Researcher: Which surface of the human RNA helicase DDX59 does this antibody Fv cover?

The target sequence is: NVRQIILWVEDPAKKKKLFEILNDKKLFKPPVLVFVDCKLGADLLSEAVQKITGLKSISIHSEKSQIERKNILKGLLEGDYEVVVSTGVLGRGLDLISVRLVVNFDMPSSMDEYVHQIGRVGRLGQNGTAITFINNNSKRLFWDIAKRVKPTGSILPPQLLNSP

The starting antibody is: VH: QVQLQESGPGLVKPSQTLSLTCTVSGYTFTDYWIHWVRQAPGQGLEWMGIINPSGGHTSYAQKFKDRLTISKDTSKNQVVLTMTNMDPVDTATYYCARLHYDSSFEYFDYWGHGTLVTVSS VL: DIVMTQTPLSLPVTPGEPASISCRASQSVSRFLAWYQQKPGQAPRLLIYDASNRATGIPPRFSGSGYGTDFTLTINNIESEDAAYYFCQQRDDYPLTFGEGTKVEIK

A model of the two together, with the target as the first chain:
Amino acid sequence: NVRQIILWVEDPAKKKKLFEILNDKKLFKPPVLVFVDCKLGADLLSEAVQKITGLKSISIHSEKSQIERKNILKGLLEGDYEVVVSTGVLGRGLDLISVRLVVNFDMPSSMDEYVHQIGRVGRLGQNGTAITFINNNSKRLFWDIAKRVKPTGSILPPQLLNSP
Amino acid sequence: QVQLQESGPGLVKPSQTLSLTCTVSGYTFTDYWIHWVRQAPGQGLEWMGIINPSGGHTSYAQKFKDRLTISKDTSKNQVVLTMTNMDPVDTATYYCARLHYDSSFEYFDYWGHGTLVTVSS
Amino acid sequence: DIVMTQTPLSLPVTPGEPASISCRASQSVSRFLAWYQQKPGQAPRLLIYDASNRATGIPPRFSGSGYGTDFTLTINNIESEDAAYYFCQQRDDYPLTFGEGTKVEIK
């Protein structure tokens, strides 16, 4: 089962919110997978995570070689990395990864991608959490997000519910 | 105050190797990524590559990957662009620029003044 | 490579009036779009980052909008010092790519 938390976070506040989550003993449960839209952003954010929190962090995206990506994923499973910051779809390797916490730092562009990303959380009988940052940049998806998340009992941000 | 200054030869002969230096001051060298961009006369801007001075990680535009190296010298607060096999089409003004990054946002905020490199016989 | 297409390439303007420049990306770049001003013989100057945020020291007459593939730089109350070359840049994907530029001229 995946606990889905939707937080209203404006783009300039996203990094601070992530660091708060990673320092929160109730939410932070390595390994953690953080999804972003931007490859340069993934590289920068993973460095910031390590500098600010001290957690072992690295980025993964398609500009890295297949060998590099394989080694990073192996390292995540073996505990060499506590946080991996990834751009969207990375192919078959990512489909096999199971983590305790997913943070969608950037809301994906489709609900199919959202479902795929939160599907990285949890395995048979294990609890897991997916936290997603949302703002007006994803207005097109607000209805779909509400439709999927509201039945789970999670409280949705009023800014999302009050959007026309 | 934050400054970036490009230096190097203004004239290079075809097939020779270009070496340009970006010297920075006014901030901690290893805290900010630096990229190189060039602008041919009368043309738009072309991104060449980027370096993280902390660990030396680089990324290059595909068209330059076989002849471009970006390196650093932390003791001198310098980033160095090296490009082999120069051709007249490489004539351009070369800029280095710093990536600003903090808890709120990221953008390229400081650019050097640029240095013109002419490639001709 | 993501291709950034600007329109128009040349934009004559009258002081005191607004002007708009469009930038279109060949695929979504999300919010990761910047606008620069470049005057002859000078390095580019950052105006707008992440589509809509003014950089430090940029007058409020400059504003940006857009998300995904379609972006607009708007200059309200054009002043004579706004005559310059303007261009967009995406930072979503490597390599970072620039638009061709728009030359803004005072009539």

Modeller: It covers a helical patch where Leu40, Leu44 and Ala48 lie among charged residues, plus neighbouring loops bearing Asp37 and Asp106. H: and L: mark the antibody's heavy and light chains, each numbered sequentially; unprefixed residues are the target's. All structures and binding outcomes here are computed, not measured.

Researcher: What happens with H:W33M in CDR-H1 and H:L99T in CDR-H3?

Modeller: This mutant is predicted to bind much more weakly than the start. Originally, H:Trp33 rests against Asp43 and Leu44 and hydrogen-bonds to Glu47, while H:Leu99 covers Leu40 and Leu44. Smaller side chains probably cover those leucines poorly, but the mutant cannot be placed reliably, and neither mutation is isolated.

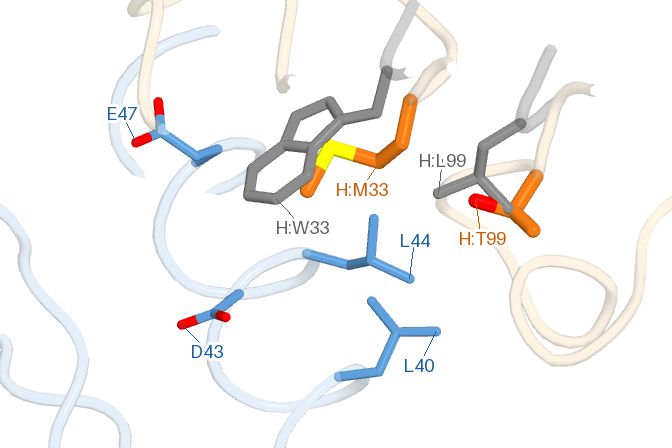
H:W33M and H:L99T near Leu40, Leu44 and Glu47, with old side chains gray, new ones orange and target residues blue. In every panel, a dashed line is a polar contact in that particular model; some don't hold up in repeat predictions, and the text doesn't count them.

Researcher: And L:D93E, in CDR-L3?

Modeller: Predicted binding is much weaker. L:Asp93 forms a salt bridge with Lys39, close to the like-charged Glu63. Glutamate's extra length may upset that arrangement, though there is no dependable structure to confirm it.

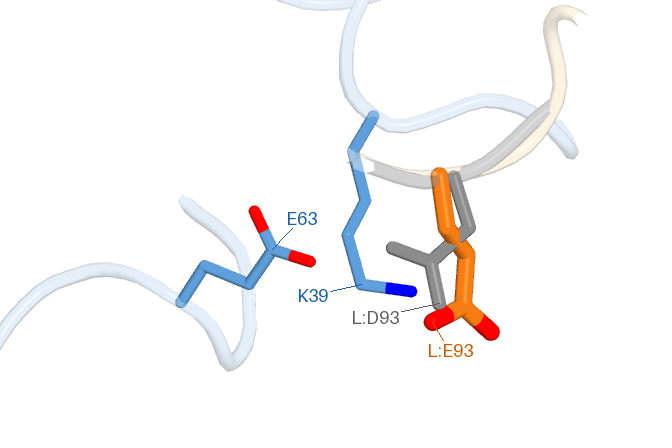
L:D93E beside Lys39 and Glu63.

Researcher: What about L:D93T?

Modeller: It too is predicted to bind far more weakly, with its placement uncertain. Threonine cannot form the Lys39 salt bridge. Together, these mutants suggest that both aspartate's charge and its length matter.

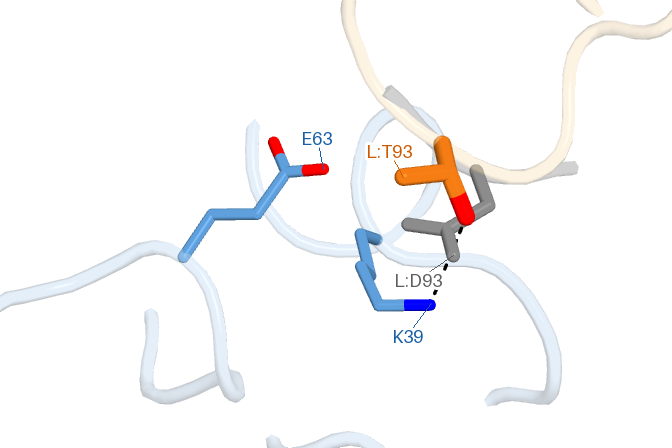
L:D93T beside Lys39 and Glu63.

Researcher: How does H:E106Q in CDR-H3 fare?

Modeller: It is predicted to bind more weakly, so the start remains the running best. Either side chain touches Leu44, but contacts shift elsewhere, and L:Ser30 loses its hydrogen bond to Asp37. Negative charge near Lys15 may be useful.

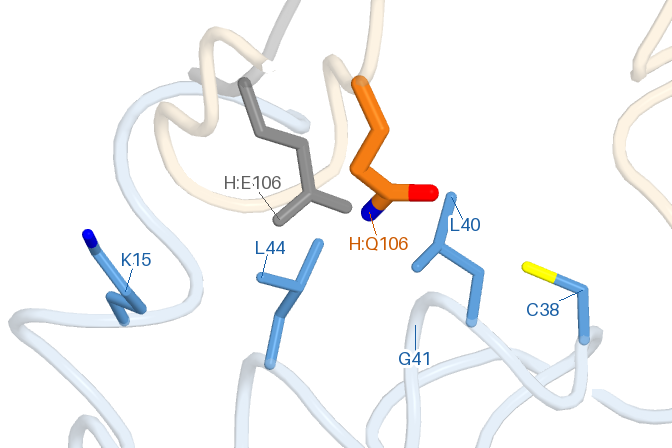
H:E106Q with Lys15, Leu40 and Leu44.

Researcher: Suppose H:Y101W in CDR-H3 comes with L:F32Y in CDR-L1?

Modeller: The pair is predicted to bind much more tightly and becomes the running best. H:Tyr101 meets Lys15, Leu44 and Ala48; the broader tryptophan lies across Leu44, Glu47 and Ala48. L:Tyr32 keeps phenylalanine's contacts with Asp37 and Cys38 and adds a hydrogen bond to Asp37. Either mutation could supply the gain.

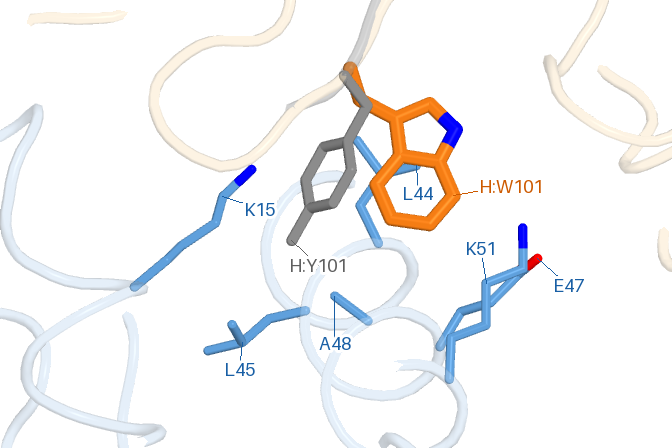
H:Y101W among Lys15, Leu44, Glu47 and Ala48.

Researcher: From there, what does H:W101V do?

Modeller: It weakens predicted binding. Where tryptophan covers Leu44, Glu47 and Ala48, valine only grazes Lys15 and Leu44, apparently too short to span this helix face.

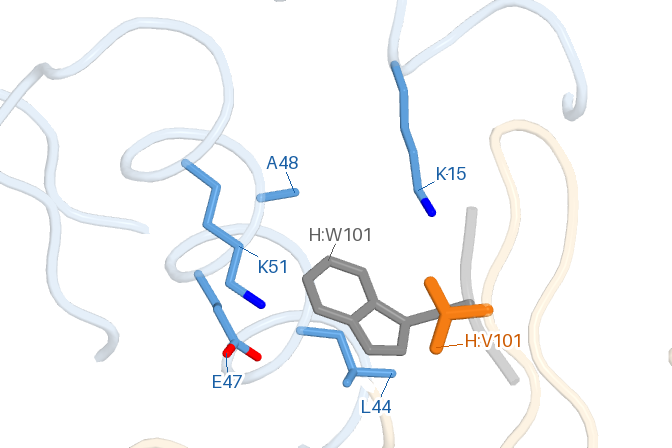
H:W101V with Lys15, Leu44, Glu47 and Ala48.

Researcher: And H:F105I, further along CDR-H3?

Modeller: The mutant is expected to bind more weakly. Isoleucine touches Pro12 just as phenylalanine does, but H:Leu99 leaves Leu44 and H:Trp101 leaves Ala48, while CDR-H1 picks up Lys51. Branching close to the backbone may shift the loop.

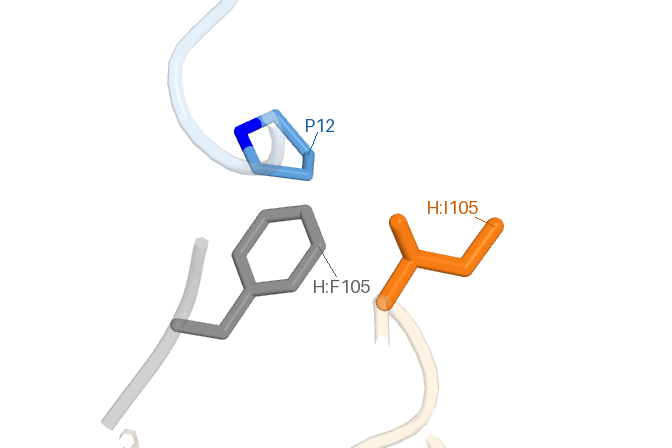
H:F105I beside Pro12, with the old binder laid onto the new pose.

Researcher: How about H:F105Y?

Modeller: Predicted binding is essentially unchanged, and the running best keeps phenylalanine. Both rings lean on Pro12, so the hydroxyl seems to add little.

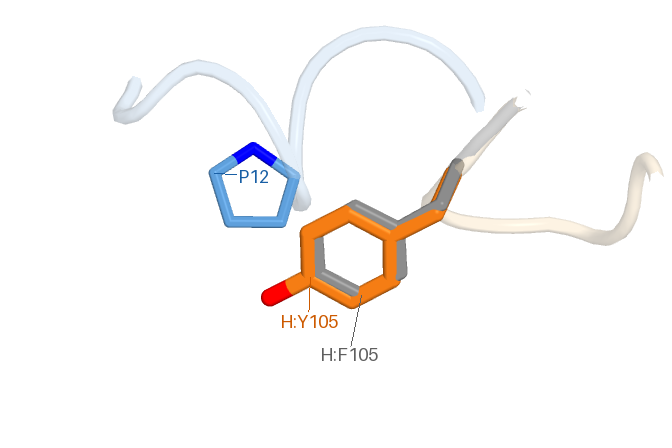
H:F105Y beside Pro12.

Researcher: And H:F105G?

Modeller: This one is predicted to bind more tightly and is carried forward. Glycine gives up Pro12 and only brushes Lys15, so the contacts do not explain the gain. Perhaps the loop benefits from backbone freedom that the rings and isoleucine restrict.

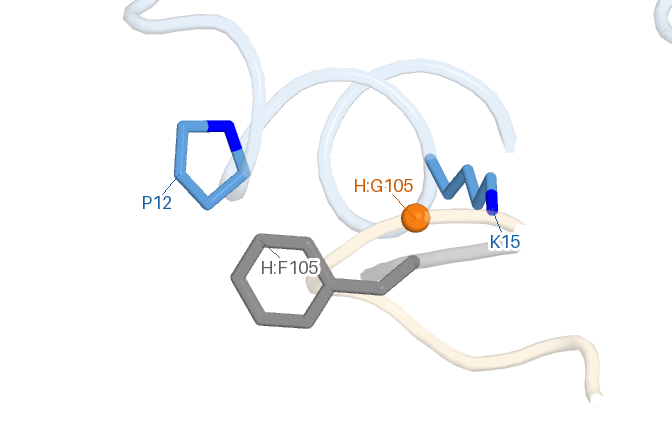
H:F105G with Pro12 and Lys15.

Researcher: What comes of H:W101E with L:D92N in CDR-L3?

Modeller: Together they are predicted to bind more weakly. H:Glu101 forms a salt bridge with Lys15 but surrenders tryptophan's contacts with Leu44 and Ala48, plausibly a poor trade on a nonpolar patch. L:Asn92 retains the backbone hydrogen bond to Lys39, though its share of the outcome is unknown.

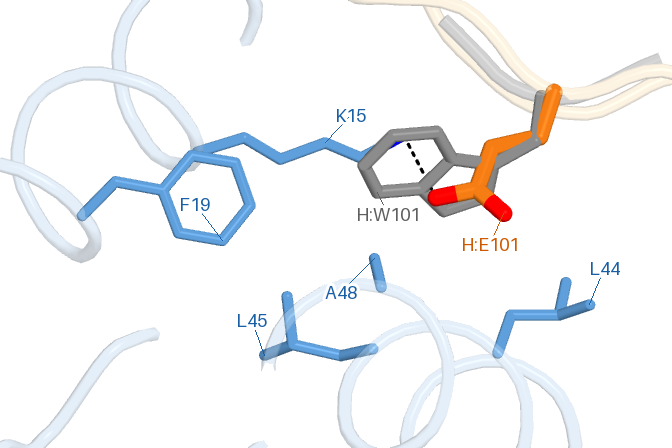
H:W101E with Lys15, Leu44 and Ala48.

Researcher: And H:S103F in CDR-H3 with L:D92S?

Modeller: Tighter binding is predicted, making this the running best. H:Ser103 hardly reaches the target, whereas phenylalanine settles against Lys15, Lys16, Phe19 and Ile52, where nonpolar side chains and lysine's hydrocarbon stems suit a ring. H:Trp101 also reaches Ile52. L:Ser92 keeps the backbone bond to Lys39. The added packing is a plausible cause, but serine may contribute.

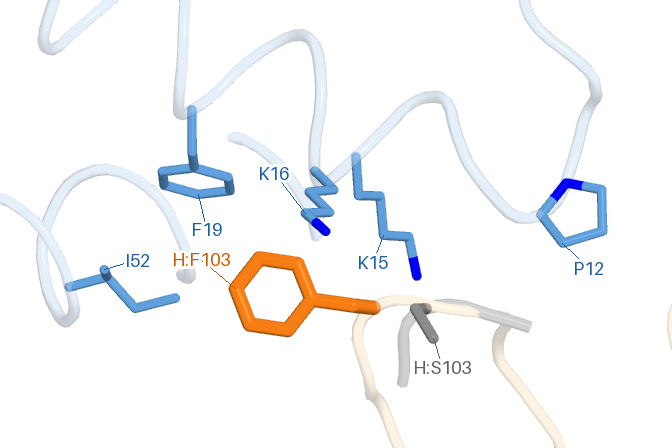
H:S103F among Lys15, Lys16, Phe19 and Ile52.

Researcher: What about H:L99V plus L:Y32N?

Modeller: That combination is modelled to bind more weakly. H:Val99 keeps Leu44 but loses Leu40. L:Asn32 still hydrogen-bonds to Asp37 and touches Cys38, but lacks the bond to Asp106 that tyrosine makes in the running best. Shorter reach at either position could be responsible.

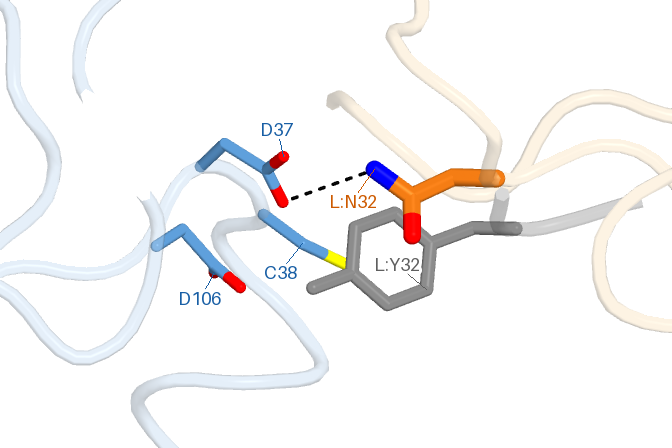
L:Y32N with Asp37, Cys38 and Asp106.

Researcher: How does H:E106Q fare alongside L:Y94R in CDR-L3?

Modeller: The prediction is weaker binding. H:Glu106 by now has a salt bridge to Lys15, which glutamine forfeits. L:Tyr94 lies against Lys39, Leu40 and Glu63 and hydrogen-bonds to Asp43; arginine substitutes salt bridges to Asp43 and Glu63, and the L:Ser92 backbone bond disappears. Since H:E106Q alone is unfavourable in the starting design, arginine's own effect is unclear.

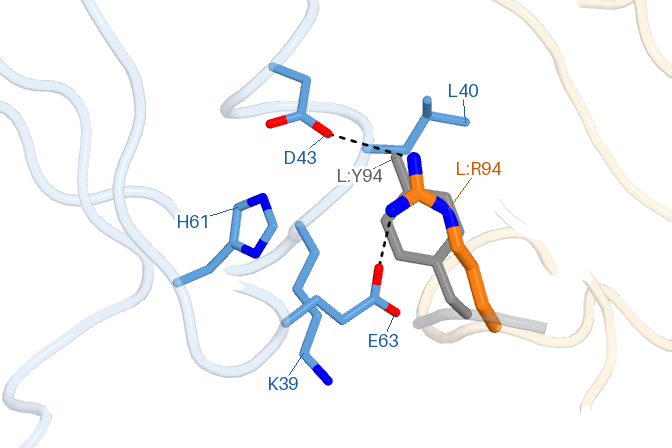
L:Y94R with Lys39, Leu40, Asp43 and Glu63.

Researcher: And L:Y32R?

Modeller: It is predicted to bind about as tightly, so tyrosine stays. Arginine replaces the hydrogen bonds to Asp37 and Asp106 with salt bridges and still touches Cys38. The cost of stripping water from the charges may offset their attraction.

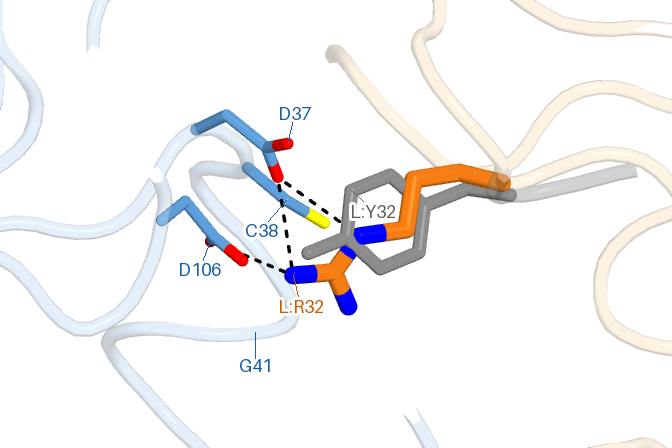
L:Y32R with Asp37, Cys38 and Asp106.

Researcher: Which design ranks highest overall?

Modeller: The one carrying H:Y101W, H:S103F, H:F105G, L:F32Y and L:D92S, which is predicted to bind much more tightly than the start.

Its sequence is: VH: QVQLQESGPGLVKPSQTLSLTCTVSGYTFTDYWIHWVRQAPGQGLEWMGIINPSGGHTSYAQKFKDRLTISKDTSKNQVVLTMTNMDPVDTATYYCARLHWDFSGEYFDYWGHGTLVTVSS VL: DIVMTQTPLSLPVTPGEPASISCRASQSVSRYLAWYQQKPGQAPRLLIYDASNRATGIPPRFSGSGYGTDFTLTINNIESEDAAYYFCQQRSDYPLTFGEGTKVEIK

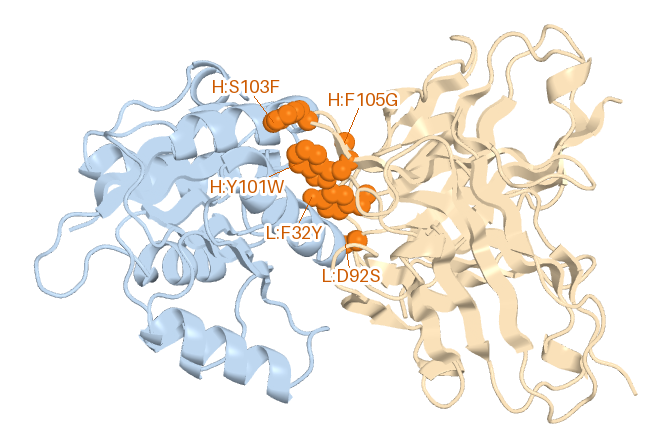
The whole final complex, with the target pale blue, the binder pale orange and side chains that differ from the start as orange spheres.

Researcher: What does this target want from a binder?

Modeller: The predictions favor broad nonpolar cover of the helices: H:Trp33 and H:Leu99 over Leu40 and Leu44, H:Trp101 over Leu44 and Ala48, and H:Phe103 against Phe19 and Ile52. Of these, only H:Trp101 is supported by a single mutation. Nearby, they favor flexible H:Gly105 and acidic H:Glu106 beside Lys15.

On the light chain, they favor L:Asp93 at Lys39 and a long hydrogen-bond donor, L:Tyr32 or L:Arg32, reaching Asp37 and Asp106. They argue against shrinking the hydrophobic anchors, introducing H:Ile105, lengthening or neutralizing L:Asp93, and assuming that a new salt bridge will repay lost aromatic packing.